Nanobody edits against the YcgL domain of Noc_2718

The target was the YcgL domain of the putative HAD-like hydrolase Noc_2718 from Nitrosococcus oceani.

Target sequence: QSCAIYRSCKRNDSYLYVESQDDFSRVPGKLLEMLGKLEFVMRLELRPEISLAQANTREVMQMLREKGYFLQLSSREYRRS

Starting nanobody, numbered sequentially along the chain: QVQLVETGGGLVQPGGSLRLSCTASGFNFGDYIMNWVRQAPGKGLEWLSGIVPRGPLAYYADSVKGRFTISRDNAKNTLYLQMNSLQPDDTAVYFCAREKSPESPLEYDYWGQGTQVTVSS

Modelled complex:
């Protein structure tokens, strides 16, 4: 499963995974507004044998196939006081 | 001139820990994906871990997840690999490698000379 990873300039440590570089057509518009400006980080070939530090690889692959994107939010951003 | 120099290898007992360092020069270190790759005696290259430009997003081969931690200090132009719970199977030469571009995964254009890690009682 090939993907392209983008970093949100607006939300620290938040990453958006899409199937193809520069193709955000399957990403909800409200989500793109929330993330703001996106910086391309890398292309990555996801396989079950690769472990992501902050996400479940199988979940990422499933979401990319089914919805065309995966959003990785920092758990600390969810729980900030 | 792009240079990558690995240090921190050595002899360690099973269950031990080591921290490898890779000092980079000659390029804007923070702008590159950096990787650790190893080669055990008589084997091919095995990719271990990568880290995005500037960090902190990191990813690992399953065989080392939970035992190895990649990190970078962009102010010191240094890449690290913290290796815990080392076993004899981890005996290898460990290389840091610069990924050519974020658009061309698994293509490494510069390598260090490697540092030997030996896990033996």
């Amino acid at each position: 499963q090939s993907c392209a990873i983008y970093r949100s300039c607006k939300r620290n440590d938040s990453y958006l995974y899409v199937e193809s570089q520069d193709d955000f057509s399957r990403v909800p518009g409200k989500l793109l507004e929330m993330l703001g400006k996106l910086e391309f980080v890398m292309r990555l070939e996801l396989r079950p044998e690769i472990s992501l530090a902050q996400a479940n690889t199988r979940e990422v692959m499933q979401m990319l196939r089914e919805k065309g994107y995966f959003l990785q939010l920092s758990s600390r951003e969810y729980r900030r006081s | 001139q792009v240079q990558l120099v690995e240090t921190g290898g050595g002899l360690v007992q099973p269950g031990g820990s080591l921290r490898l360092s890779c000092t980079a020069s000659g390029f804007n270190f923070g702008d590159y994906i950096m990787n650790w790759v190893r080669q055990a005696p008589g084997k091919g290259l095995e990719w271990l871990s990568g880290i995005v430009p500037r960090g902190p997003l990191a990813y690992y081969a399953d065989s080392v997840k939970g035992r190895f931690t990649i990190s970078r200090d962009n102010a010191k132009n240094t890449l690290y690999l913290q290796m815990n719970s080392l076993q004899p199977d981890d005996t290898a030469v460990y290389f840091c490698a610069r990924e050519k571009s974020p658009e061309s995964p698994l293509e490494y254009d510069y390598w260090g000379q490697g540092t030997q890690v030996t896990v033996s009682s």

All structures and binding effects described here were computed, not measured.

The binder with V52D+P56G was predicted to outbind the starting design. Both edits lay in CDR2. Asp52 kept valine's contact with target Val41 and added a hydrogen bond to target Tyr15, whose hydroxyl suits a carboxylate. Gly56 exchanged proline's contact with target Asp13 for a backbone hydrogen bond to target Gln72. Binder Arg54 also settled against target Arg7, while binder Lys65 lost its hydrogen bond to the backbone of target Leu52. The new polar contacts or a more flexible loop may have helped. This variant became the working design.

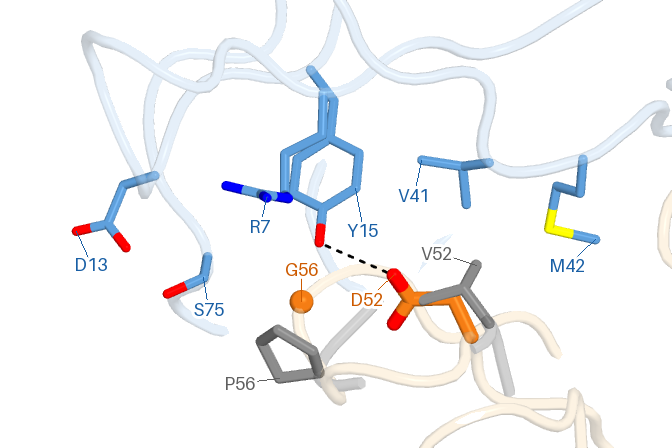
V52D+P56G near target Asp13, Tyr15 and Val41, with old side chains in gray, new ones in orange and target residues in blue. In every panel, a dashed line is a polar contact in that particular model; some don't hold up in repeat predictions, and the text doesn't count them.

For the R54E+G56T variant, modelled binding was far worse than for the working design. In CDR2, Arg54 had rested against the similarly charged target Arg7, so glutamate might have seemed a better partner. However, the binder could no longer be placed reliably. Losing the arginine's packing or restricting the backbone at position 56 could each have been responsible.

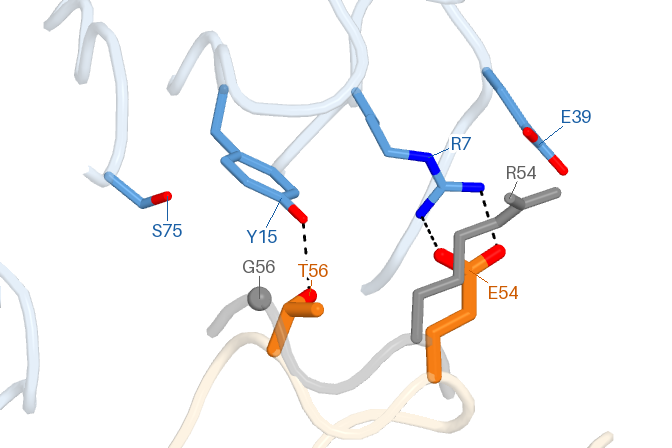
R54E+G56T with target Arg7, Tyr15, Glu39 and Ser75.

Variant G30S+G56I was predicted to lower affinity relative to the working design. Gly30 in CDR1 had made no consistent contact, whereas the backbone of Gly56 had bonded to target Gln72. The new complex was too uncertain to interpret. A bulky, branched residue at position 56 seemed the likelier cause, although the edits were not separated.

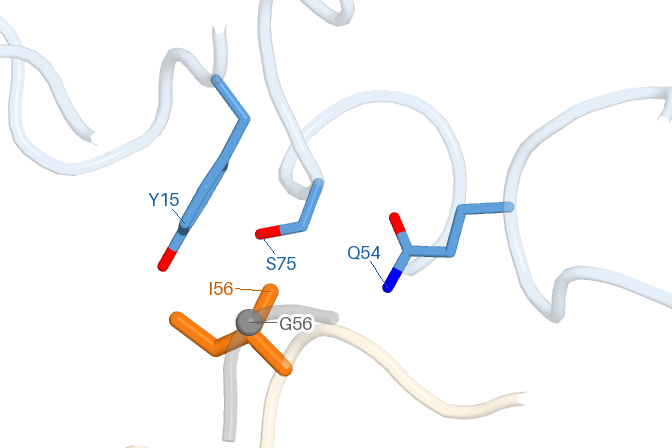
G56I with target Tyr15, Gln54 and Ser75.

There was reason to expect that G56P+L57F made binding much weaker than in the working design. Leu57 in CDR2 had lain against Ile5 and Tyr15 on the target's strands, and no dependable arrangement emerged after the edits. An aromatic ring may have fitted that patch poorly, particularly with the starting proline restored beside it to stiffen the loop.

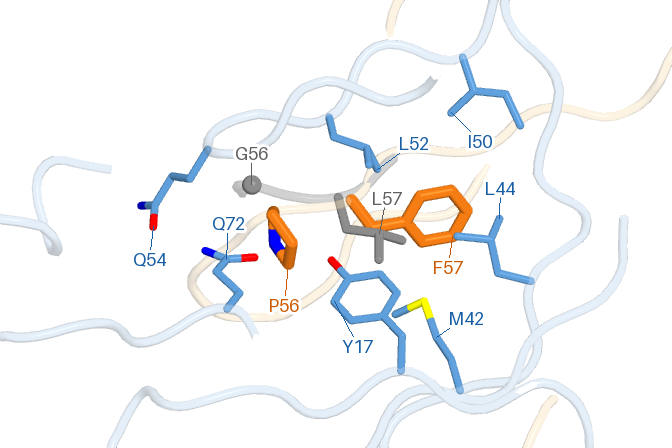
G56P+L57F, with the old binder laid onto the new pose, near target Tyr17, Met42, Leu44 and Leu52.

The binder with D52V+L57F was expected to underperform the working design. Restoring valine removed the carboxylate that had bonded to target Tyr15, while phenylalanine enlarged the side chain that had touched target Ile5 and Tyr15. The binding geometry was again unresolved. Both variants containing Phe57 had now fared poorly, which cast suspicion on the ring without isolating its effect.

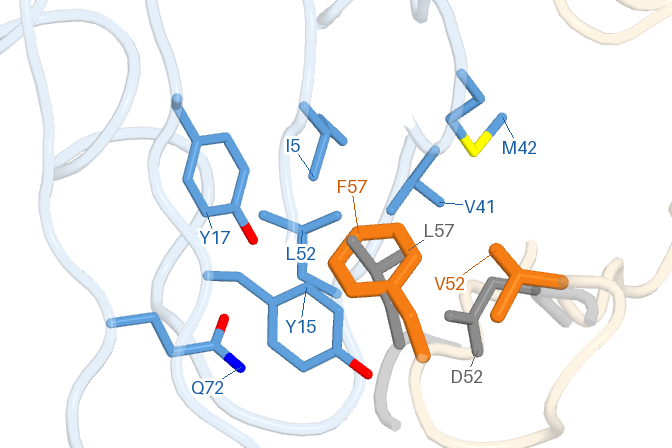
D52V+L57F with target Ile5, Tyr15, Val41 and Met42.

For the E99Q variant, the interface was predicted to bind better than that of the working design. Neither glutamate nor glutamine at this CDR3 position touched the target consistently, so the contacts did not explain the gain. The edit removed a negative charge while keeping nearly the same shape, which may have altered the loop's conformation or electrostatics. Gln99 joined the working design.

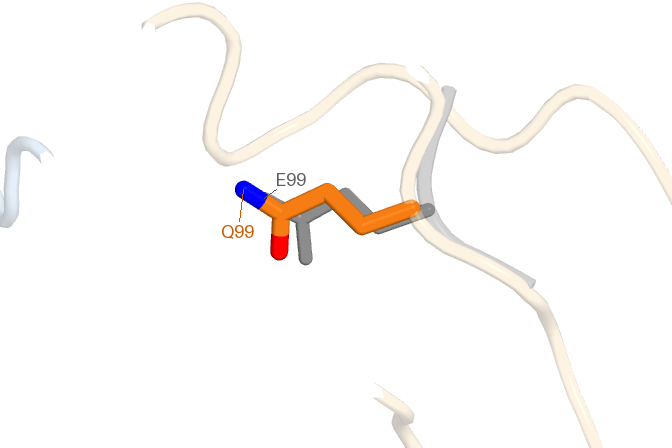
E99Q, with no target residue close enough to be drawn.

Variant D52M+G56H was computed to have far lower affinity than the working design. Binder Asp52 had touched target Val41 and Tyr15, hydrogen bonding to the latter, and Gly56 had bonded to target Gln72. With methionine and histidine in their places, no trustworthy complex was obtained. The larger side chains may have crowded this part of CDR2.

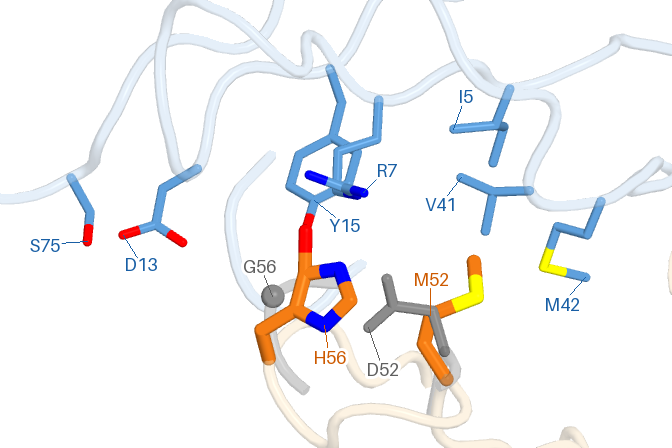
D52M+G56H with target Arg7, Asp13, Tyr15 and Val41.

I33F+Y59F was expected to make binding much weaker than in the working design. Ile33 in CDR1 had touched target Met42, and Tyr59 in CDR2 had covered the hydrophobic patch of target Met42, Leu44 and Leu52. The edited binder had no well-defined position. Extra bulk at position 33 or loss of the tyrosine hydroxyl could have disturbed the fit.

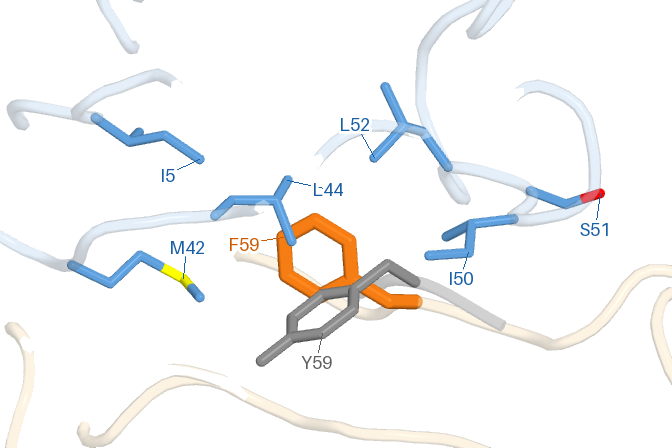
Y59F with target Met42, Leu44, Ile50 and Leu52.

The binder with E103L underperformed the working design in predicted binding. Glu103 in CDR3 had leaned on target Phe40 and made a backbone hydrogen bond to target Arg43. Leucine touched both residues but lacked that bond. Elsewhere, binder Gly56 gained a backbone hydrogen bond to target Tyr15, and binder Tyr59 reached target Ile50. These additions apparently did not compensate, suggesting that a polar residue suited position 103 better.

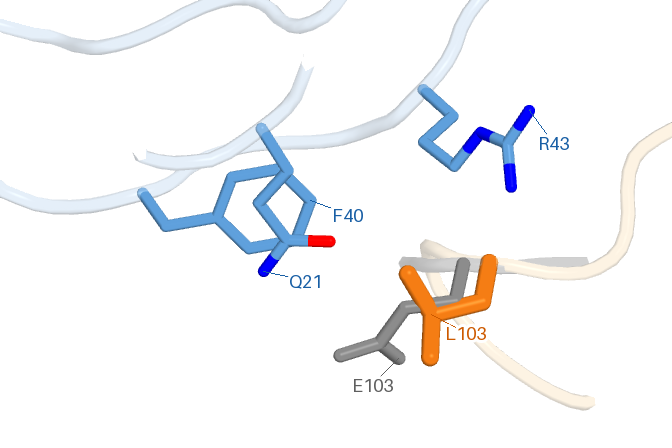
E103L with target Gln21, Phe40 and Arg43.

For the G55K+P102Y variant, computed binding was far worse than for the working design. Gly55 in CDR2 had no lasting contact, but Pro102 in CDR3 had nestled against target Phe40 and Met42 and paired its backbone with that of target Arg43. The new contacts could not be established. Glycine and proline both strongly influence backbone shape, so either loop may have been distorted.

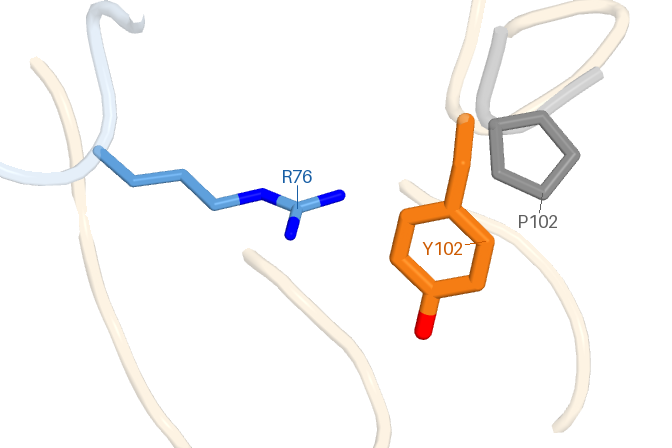
P102Y, with the old binder laid onto the new pose, near target Arg76.

Variant I33L+L57M was modelled as affinity-lowering relative to the working design. Leu33 still touched target Met42, and Met57 kept target Ile5 and Tyr15 while also reaching Met42. Binder Tyr59 gained contact with target Ile50, but framework Trp47 lost it, and binder Asp52 no longer packed against target Tyr15. The edits conserved hydrophobicity, so the setback may have reflected side-chain shape or flexibility.

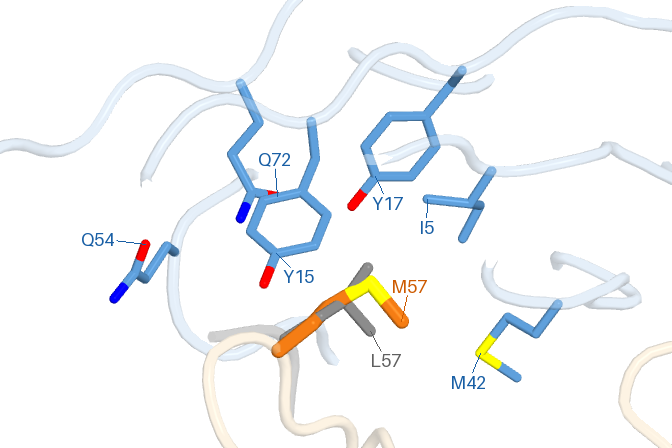
L57M with target Ile5, Tyr15, Tyr17 and Met42.

There was reason to expect much weaker binding with R54D+G56I than with the working design. Binder Arg54 had lain along target Arg7 and Gly56 had bonded to target Gln72, but their replacements could not be located with any certainty. Once more, an acid at position 54 came with a branched residue at 56, so the cost of reversing the charge remained unknown.

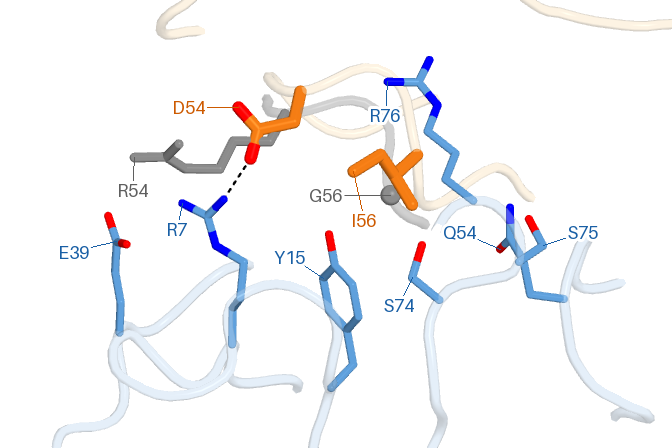
R54D+G56I with target Arg7, Tyr15, Glu39 and Ser75.

The binder with G56F was predicted to underperform the working design. Phenylalanine rested on target Asp13 and Tyr15, replacing glycine's backbone bond to target Gln72. Binder Leu57 gained contact with target Met42, and binder Pro105 with target Arg43 and Glu45. However, binder Asp52 lost its hold on both Tyr15 and Val41 of the target. This single edit supported glycine at position 56, and suggested that a large ring there displaced existing interactions.

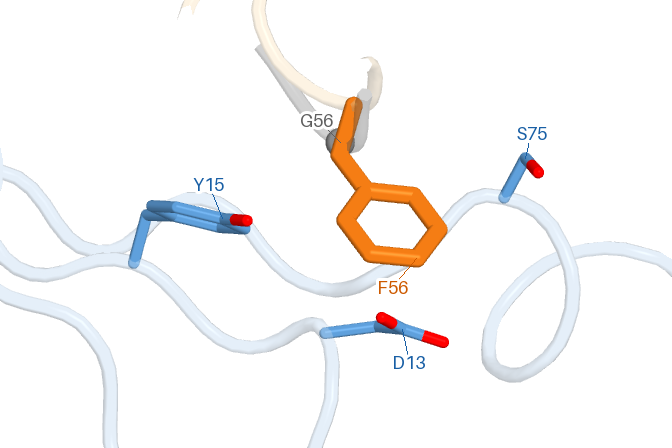
G56F with target Asp13, Tyr15 and Ser75.

For the I33P+L57I variant, the modelled interface bound better than that of the working design. Pro33 retained target Met42, and Ile57 retained target Ile5 and Tyr15. Binder Tyr59 gained target Ile50 and binder Pro105 gained target Glu45. Meanwhile, binder Asp52 lost its hydrogen bond and packing with target Tyr15, and binder Pro102 lost target Phe40. A stiffer CDR1 or different branching at position 57 may have seated the binder better. Both edits entered the working design.

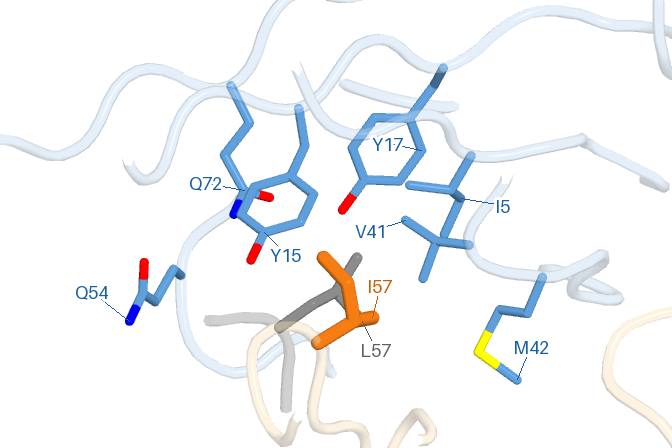
L57I with target Ile5, Tyr15, Val41 and Met42.

Variant D31N+L106G was predicted to enhance affinity slightly over the working design. Neither position 31 in CDR1 nor position 106 in CDR3 made a persistent target contact before or after, and binder Glu103 lost its backbone hydrogen bond to target Arg43. The contacts therefore did not account for the small gain. Both edits were kept.

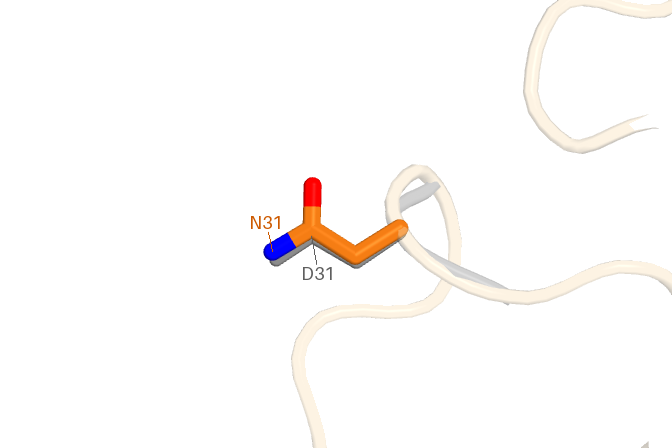
D31N, with no target residue near enough to be shown.

The best design overall carried D31N+I33P+V52D+P56G+L57I+E99Q+L106G. It was predicted to bind far better than the starting design, with moderate confidence in the modelled interface.

Final sequence: QVQLVETGGGLVQPGGSLRLSCTASGFNFGNYPMNWVRQAPGKGLEWLSGIDPRGGIAYYADSVKGRFTISRDNAKNTLYLQMNSLQPDDTAVYFCARQKSPESPGEYDYWGQGTQVTVSS

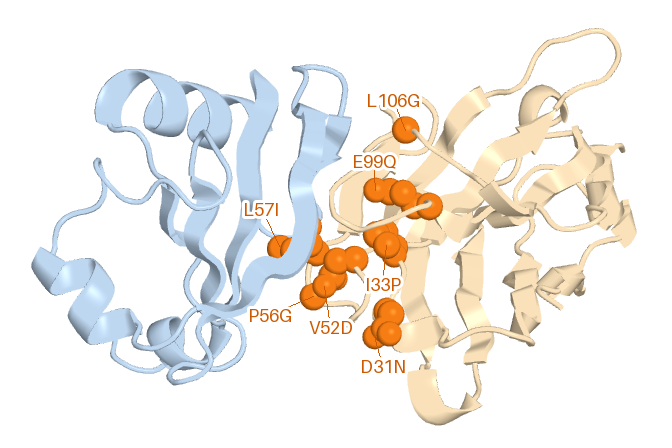
The whole final complex, with the target in pale blue, the binder in pale orange and side chains that differ from the start as orange spheres.

The predictions favored a binder that covered the hydrophobic face of the target's strands. In the best design, this meant a compact Pro33 on target Met42, a branched aliphatic Ile57 on target Ile5 and Tyr15, and an aromatic Tyr59 across target Met42, Leu44, Ile50 and Leu52, with framework Trp47 also on Ile50. Binder Ala58, Tyr60 and Asp62 made backbone hydrogen bonds with target Ala53, Ser51 and Glu49, respectively. In CDR3, Pro102 touched target Met42 and paired with the backbone of target Arg43, while Glu103 met target Phe40 and Pro105 met target Glu45.

They also favored keeping glycine at binder position 56, alongside a short Asp52 on target Val41, although the aspartate's hydrogen bond to target Tyr15 was dispensable. Binder Arg54 formed a salt bridge with target Glu39, which may have offset its closeness to target Arg7. Away from direct contact, neutral glutamine was preferred to glutamate at binder position 99. The clearest edits to avoid were G56F and E103L, each unfavorable alone. Phenylalanine at 33, 57 or 59, acids at 54, other replacements of Gly56, and Leu33, Met52, Lys55, Met57 or Tyr102 were disfavored only within paired edits, so their individual effects remained uncertain.